# An antibody Fv against the Dinoroseobacter aggregation factor core

An arginine projected from a strand at one side of the site, offering both a positive charge and a long flank for a binder to lean against. Beyond it lay a methionine-rich surface, bordered by loops and a short acidic helix. The target was the aggregation factor core from Dinoroseobacter, and the binder was an antibody Fv. All structures and binding outcomes described here were computed, not measured at the bench.

Target sequence: MAIAFEESAPKDRFMIVYTGSCPLGPTEVVVDLDGSDGALVFDVAEGGPGVDVFQPVDVILGAEDIAAISEVKDGDRSVTIRFDRMMPMQHAAFTIDVDDTTGARPTVIAGAEINGAKARVLQAGGGVLEGTFGTDARARVAIPGCLS

Starting Fv: VH: QVQLQQSDAELVKPGASVKISCKASGYTLTDYTMHWAKQKPEQGLEWIGYIRPDKGTTKYNEKFKGKATLTADKSSSTAYMQLNSLTSEDSAVYFCKRSDISHWGQGTTLTVSS VL: DIQMTQSPASLSVSVGETVTITCRASENAGDDVAWYQQKQGKSPQLLVYAADDLADGVPSRFSGSGSGTQYSLKINSLQSEDFGSYYCQHYYYDPLTFGGGTRLEIK

Co-folded model of the target and the binder:
């Protein structure tokens, strides 16, 4: 599984690609900004009590394939995307604003502030699989191969 | 063996419609998304879109919206692409491919001629 | 849309030579780039995915490289069966687009 972050306007972008060769059952993908170099948080413009699903997330690719997205509050550090199944080469993408909270921003390459954040993949009955975002703003999560 | 068997070459007149089939064997059709591509001589490959056979959901390259319609029949393990209002610009080889990008159909040649 | 500019369009080389084919993406393709080989009258066959991952059963003389907007396919010690057409494709987001292709011919 590969997850990429791209700093963009009007909102930042996350891309999810399942690169394995066999279908997966129910799968959760978690983006966890904790430990990022920018001490990043999710920045939501609006989200009031009593809104059933006020998603600051705008799904720009694969909306038909996403079963649910976790509620994100301003200043939260994680978001969870749930799939009923994942098919090989399935793509999903969403936008959400991400704020650097370190207060000082030198000129850096796009997405370098996410270095150190985690991507996690959770499957029904399985353990947690994890990858770390690098300076290339990508996290790779090794999914056990589907041979035969 | 995983196989994607496409329907035979078609020779059709302008303004007609055609439906190209892609029969899947060696795996369960609903386990993978099915993509379609167009190849014209000298113009290379173009992505048309995909269908998710388990849900029937589709996504199209904007260029092919209204031209192509993708469907799937789980019971026959077959995906279909219908092309409408055919012109000479639609003359090409059309491929189905499984979403894991490693399995392609053999191609279906469409010739639109008056 | 991401456009893939592939070069060269054609190349005439001898068996045993080393060949490099390049693709430039008009914007960041996220390393979501595949390379295909296509023989005359056949369907494309996957060589490389994720920019640098070799597909199963592909000989080690093939390799992919690149990131961001610049990607390459390299063929070391060219064999007679390697002649044909080669295409790059990005699959970063819709629409998926292909490079214009490279026809590799025997000299």
């Amino acid at each position: 599984m590969a997850i990429a972050f791209e700093e963009s306007a009007p909102k930042d972008r996350f891309m999810i690609v399942y690169t394995g060769s066999c279908p997966l059952g129910p799968t959760e993908v978690v983006v966890d900004l904790d430990g990022s170099d920018g001490a990043l948080v999710f920045d939501v413009a609006e989200g009031g009590p009593g809104v059933d699903v006020f998603q600051p997330v705008d799904v720009i690719l694969g909306a038909e394939d996403i079963a649910a997205i976790s509620e994100v509050k301003d200043g939260d550090r994680s978001v969870t995307i749930r799939f009923d199944r994942m098919m090989p080469m399935q793509h999903a993408a969403f936008t959400i604003d991400v704020d650097d909270t370190t207060g000082a921003r030198p000129t850096v390459i796009a997405g370098a502030e996410i270095n150190g954040a985690k991507a996690r993949v959770l499957q029904a009955g399985g353990g947690v699989l994890e990858g770390t975002f690098g300076t290339d703003a990508r996290a790779r999560v090794a999914i056990p191969g589907c041979l035969s | 063996q995983v196989q994607l068997q496409q329907s035979d070459a078609e020779l059709v007149k302008p303004g007609a419609s055609v439906k190209i089939s892609c029969k899947a064997s060696g795996y369960t059709l609903t386990d993978y998304t099915m993509h379609w591509a167009k190849q014209k001589p000298e113009q290379g490959l173009e992505w048309i879109g995909y269908i998710r056979p388990d849900k029937g959901t589709t996504k199209y390259n904007e260029k092919f919206k209204g031209k192509a319609t993708l469907t799937a029949d789980k019971s026959s393990s077959t995906a279909y692409m219908q092309l409408n209002s055919l012109t000479s610009e639609d003359s090409a080889v059309y491929f189905c491919k499984r979403s894991d990008i490693s399995h392609w159909g053999q191609g279906t040649t469409l010739t639109v001629s008056s | 849309d991401i456009q893939m500019t592939q070069s060269p369009a054609s190349l005439s080389v001898s068996v045993g030579e080393t060949v490099t084919i390049t693709c430039r993406a008009s914007e960041n393709a996220g390393d979501d780039v595949a390379w295909y080989q296509q023989k005359q009258g056949k369907s494309p066959q996957l060589l490389v995915y994720a920019a640098d991952d070799l597909a199963d059963g592909v000989p080690s003389r093939f390799s992919g490289s690149g990131s961001g907007t610049q990607y390459s396919l390299k063929i070391n010690s060219l064999q007679s069966e390697d002649f044909g057409s080669y295409y790059c494709q990005h699959y970063y987001y819709d629409p998926l687009t292909f490079g214009g292709g490279t026809r590799l011919e025997i000299k």

Binder residues are marked heavy or light, and unmarked residues belong to the target. Numbering runs sequentially along each chain. Each trial was built on and compared with the best design so far, called the parent.

## The light-chain loops at R138 and M15

The short version for light D32R, the first trial, was that binding was predicted to be far worse. In the parent, this CDR-L1 aspartate formed a salt bridge with the strand arginine, R138. The variant could not be placed on the target with confidence. The change probably replaced an attraction with a repulsion between two arginines, and the starting design remained the parent.

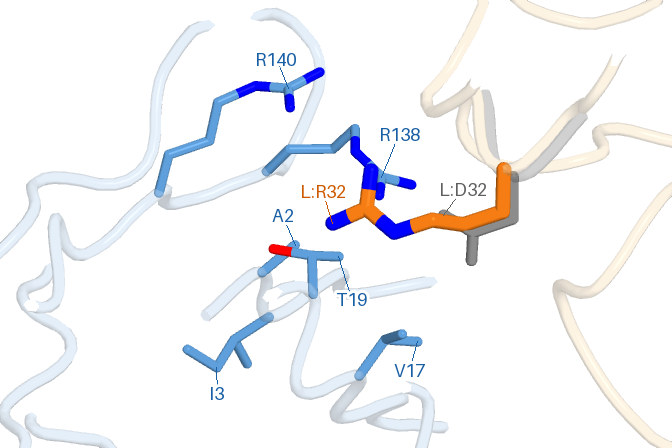
Light D32R is laid onto the parent's pose near R138 and R140, with the old side chain gray, the new one orange and target residues blue. Throughout, dashed lines are the polar contacts of just the one model drawn; a bond that most other predictions lack is treated as absent in the text.

Light Y92S/D94N left the modelled binder less sticky toward the target. Both positions lay in CDR-L3, where light Y92 had rested against M15 and light D94 against L61. No dependable arrangement emerged for the variant. Serine would cover much less of a methionine than an aromatic ring does, but the trial did not separate that loss from the other change. Neither was kept.

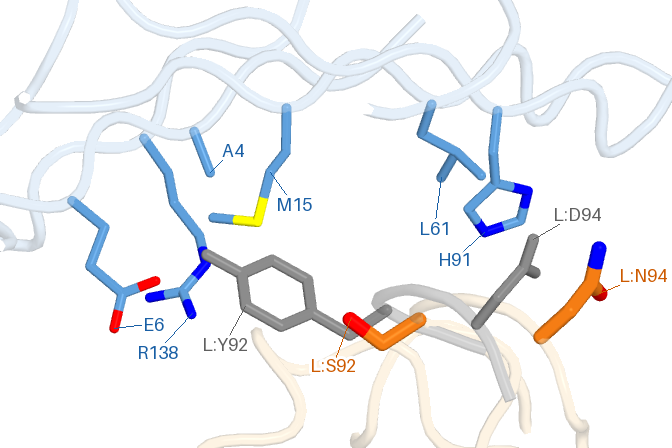
Light Y92S/D94N is shown with target residues including M15, L61 and H91.

## The loop from R85 to P88 and the margins of the site

As for heavy S99R, the binder was predicted to end up binding far worse. The small CDR-H3 serine had made a hydrogen bond to the backbone of P88, and with arginine there the complex became uncertain. A close approach to the target's main chain plausibly left no room for so long a side chain. The serine stayed.

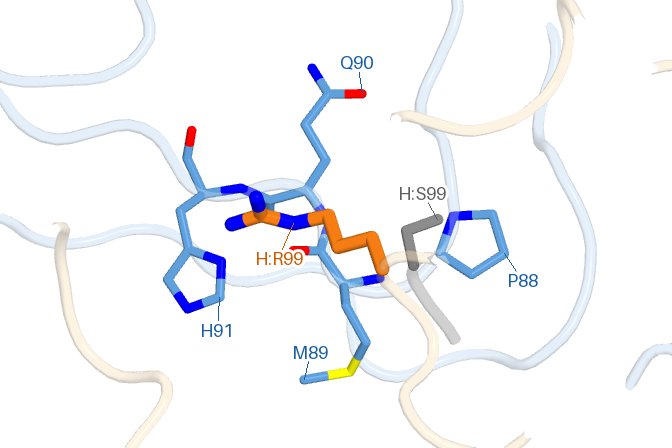
Heavy S99R is superimposed on the parent's pose beside P88, M89, Q90 and H91.

The variant combining heavy R52Q with light Y92N was expected to bind the target far worse. Heavy R52, in CDR-H2, had paired its charge with D65 on the helix while lying against M87, and light Y92 had covered M15. The new contacts could not be reliably assigned. Glutamine lacks the charge and asparagine lacks the ring, so either loss could have mattered. The pair was dropped.

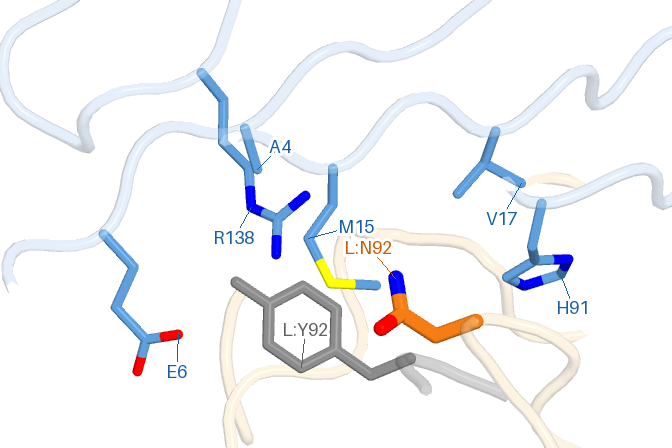
Light Y92N is shown among A4, M15, V17 and H91.

For heavy D54Y, the verdict was much weaker predicted binding. This CDR-H2 aspartate had only grazed R85 and M87, and the tyrosine variant found no convincing fit. Such faint contacts did not explain so large an effect, although lost attraction to R85 or crowding by the ring was possible. The aspartate was retained.

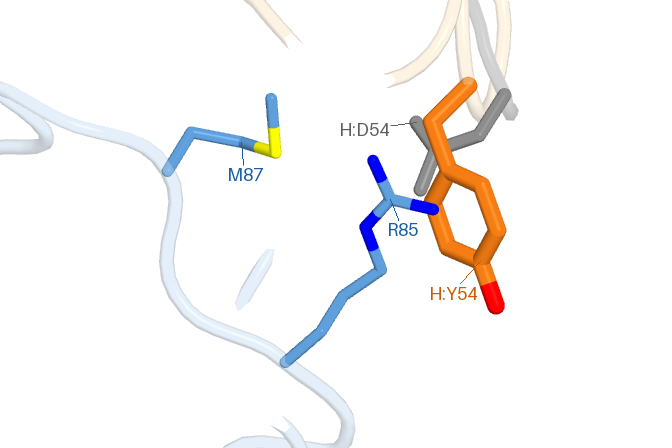
Heavy D54Y is shown beside R85 and M87.

Light D53E made the modelled binder no more or less sticky. Neither acid held a lasting contact with the target from this CDR-L2 position, which suggested that the extra methylene had little to act on. Elsewhere, light D31 gained a salt bridge with R138, without evident overall benefit. The change was not carried forward.

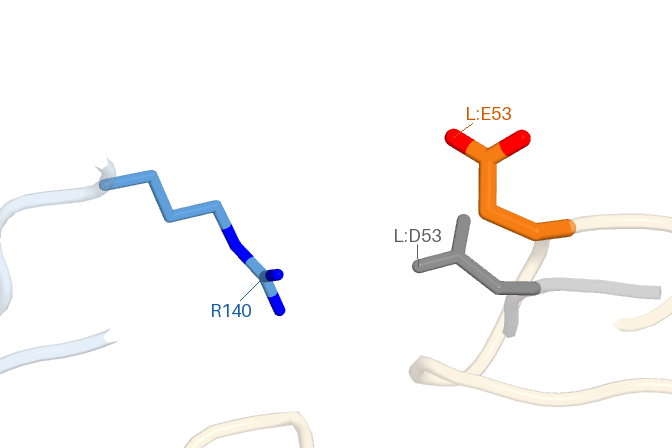
Light D53E is shown with R140.

## Contacts around P23, the helix and the methionines

With heavy Y32L, the binder was predicted to come out binding far worse. The CDR-H1 tyrosine had nestled against S21, P23 and P88 and formed a hydrogen bond with the backbone of S21. Leucine gave no trustworthy complex. It remained hydrophobic but offered neither a hydroxyl nor the flat aromatic face that suits proline rings, which may explain the loss. The parent kept its tyrosine.

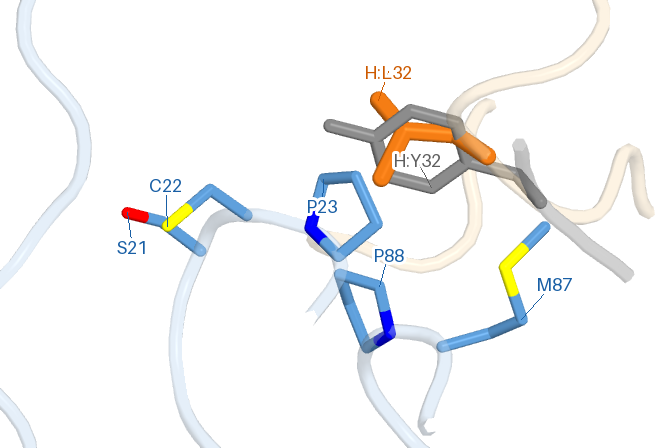
Heavy Y32L is shown against S21, P23 and P88.

The heavy D31G/T57G variant was computed to bind the target much more weakly. Heavy D31 in CDR-H1 had touched P23 and formed a salt bridge with R85, while heavy T57 in CDR-H2 had leaned on E64. The variant's position on the target was unresolved. Glycine removed both side chains and may also have loosened the loops, but the share of each change was unknown. Both were discarded.

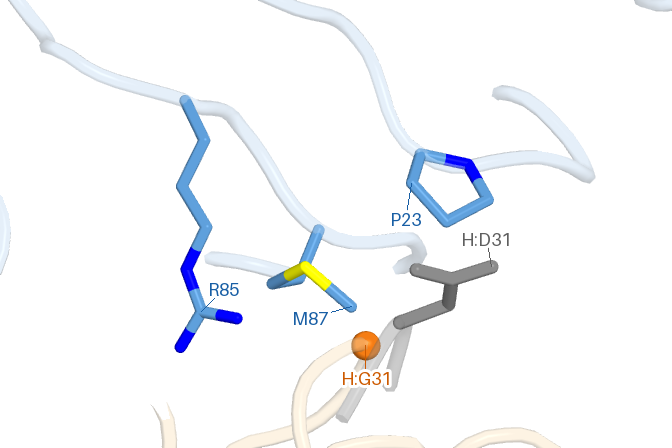
Heavy D31G is shown near P23, R85 and M87.

In short, heavy R52H with light D32E meant worse predicted binding. The original residues had made salt bridges with D65 and R138, respectively, and their replacements could not be located with any certainty. Histidine is shorter than arginine and mostly neutral, whereas glutamate keeps aspartate's charge but carries it farther out. Either bridge might therefore have suffered, and the parent stood.

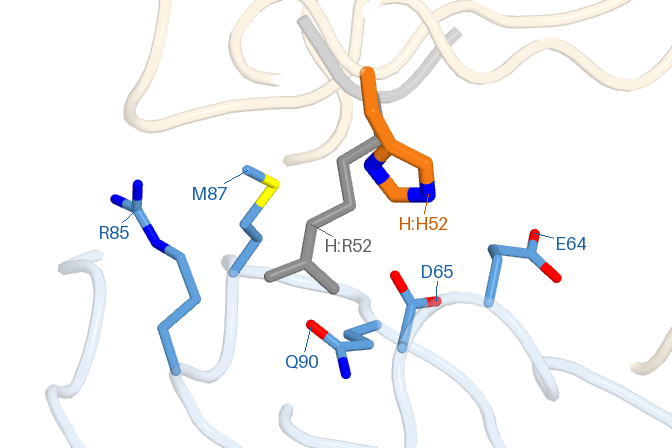
Heavy R52H is shown with E64, D65 and M87.

Together, heavy D100A and light Y93H rendered the modelled binder far less sticky. Heavy D100 in CDR-H3 had merely brushed P88 and M89, and light Y93 in CDR-L3 had lain against M15. No clear binding geometry emerged afterward. The aspartate might have helped shape its loop, or histidine might have suited M15 poorly, but the contacts could not settle the matter. Neither change was adopted.

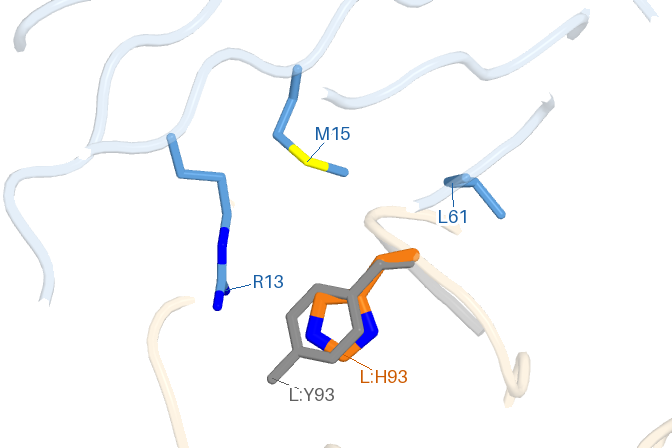
Light Y93H is laid onto the parent's pose near R13, M15 and L61.

As for heavy Y32W, predicted binding ended up far worse. Tryptophan preserved an aromatic face for P23 and P88, yet the variant could not be placed reliably. Like leucine, it lacked the hydroxyl that presumably reached the S21 backbone, and it was also bulkier than tyrosine. The two trials suggested that this niche favored tyrosine's particular shape and hydrogen bonding, and the parent was again unchanged.

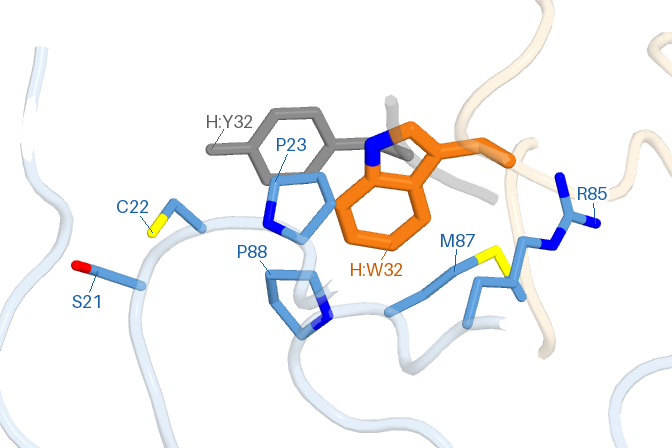
Heavy Y32W is shown among S21, P23, M87 and P88.

## The light chain across A4, M89 and H91

The light G30Y/Y91F variant was predicted to bind the target better. In CDR-L1, light Y30 preserved the glycine's backbone hydrogen bond to R138 and added side-chain contact with A4. In CDR-L3, light F91 still lay against M89 and kept its backbone hydrogen bond to H91, though it no longer packed against that histidine.

Elsewhere, heavy K55 gained a hydrogen bond to the backbone of E64, while light Y93 and light D94 eased away from M15 and L61. Covering A4 with a ring and presenting a less polar ring to M89 were both plausible benefits, but neither was tested alone. This variant became the parent.

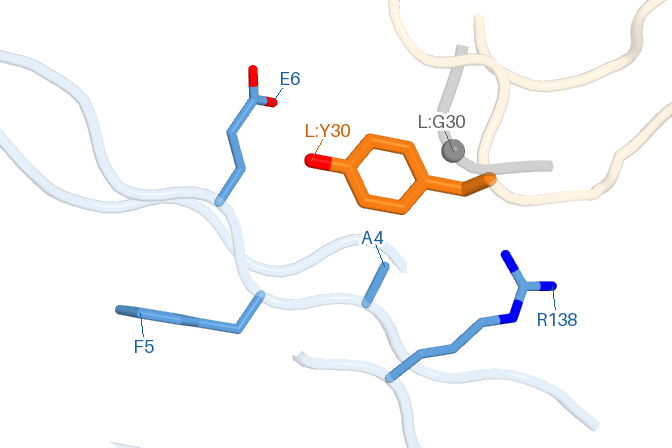
Light G30Y is shown beside A4, F5, E6 and R138.

The short version for light Y93N/D94Y was far better predicted binding. In the new parent, light Y93 only skimmed M15 and L61, and light D94 scarcely reached L61. After the change, light N93 settled against M15, and light Y94 lay against L61 and H91 while hydrogen bonding to the latter. Light Y30 also gained packing against R138, as did light Y92 against A4.

A tyrosine seemed well suited to a leucine beside a histidine, since it supplies both nonpolar surface and a polar tip. The smaller asparagine may also have let the loop sit closer, so the credit belonged to the pair. Both changes were carried forward.

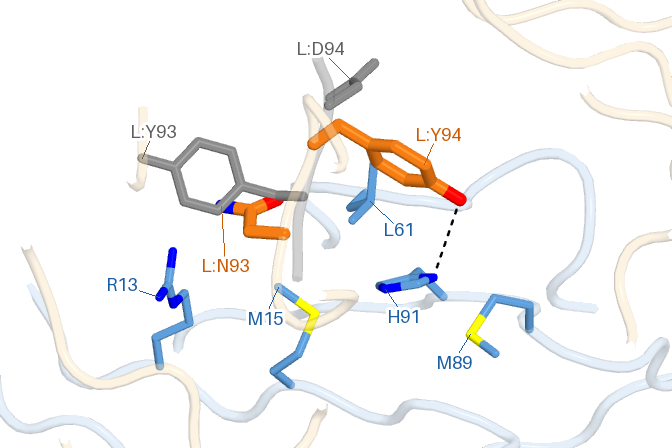
Light Y93N/D94Y is shown with M15, L61 and H91.

Light Y49F was predicted to make the binder stickier than its parent. This framework tyrosine had made only glancing contact with T19, whereas phenylalanine pressed against both T19 and M89. Removing the hydroxyl probably allowed the ring to sit more closely against the threonine and the nonpolar methionine. The change was kept.

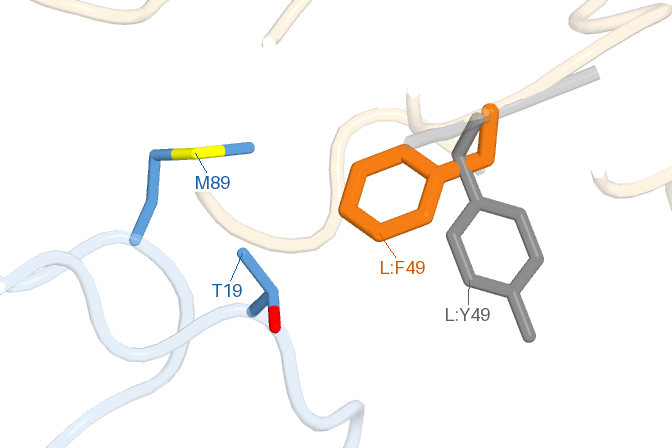
Light Y49F is shown next to T19 and M89.

## The interface as a whole

The best design carried light G30Y/Y49F/Y91F/Y93N/D94Y with the original heavy chain. It was predicted to bind far better than the starting Fv, and its interface was modelled with confidence.

Final Fv: VH: QVQLQQSDAELVKPGASVKISCKASGYTLTDYTMHWAKQKPEQGLEWIGYIRPDKGTTKYNEKFKGKATLTADKSSSTAYMQLNSLTSEDSAVYFCKRSDISHWGQGTTLTVSS VL: DIQMTQSPASLSVSVGETVTITCRASENAYDDVAWYQQKQGKSPQLLVFAADDLADGVPSRFSGSGSGTQYSLKINSLQSEDFGSYYCQHFYNYPLTFGGGTRLEIK

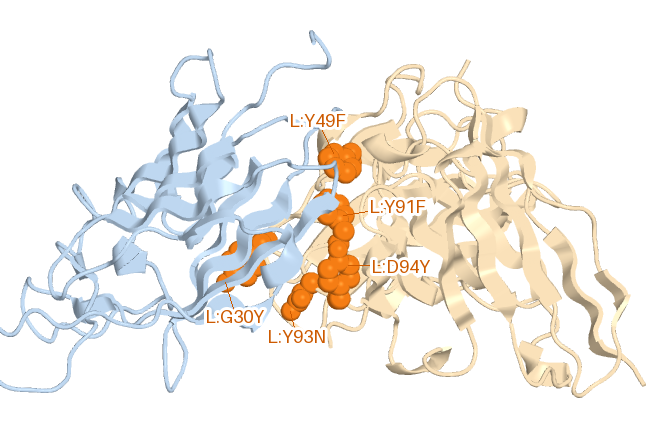
The final complex is shown with the target pale blue, the binder pale orange and the side chains that differ from the start as orange spheres.

The predictions favored preserving the heavy chain's fit to the target's loops and helix. That meant tyrosine at heavy 32 for S21 and the prolines, and a small hydrogen-bonding residue at heavy 99 for the P88 backbone. They also favored matched charges: heavy D31 and heavy D54 both bridged to R85 in the final model, heavy R52 and heavy K55 to D65, and light D31 and light D32 to R138. Of these charged residues, only heavy D54 and light D32 were tested alone.

The predicted gains came from the light chain, largely over the target's strands. The favored set placed phenylalanines at light 49 and 91 against M89, tyrosines at light 30 and 92 around A4, asparagine at light 93 beside M15, and tyrosine at light 94 across L61 and H91. Only the gain at light 49 was traced to a single change. The predictions argued against a positive charge at light 32, bulky replacements at heavy 54 or 99, leucine or tryptophan at heavy 32, and combinations that stripped away existing salt bridges or the ring at light 92.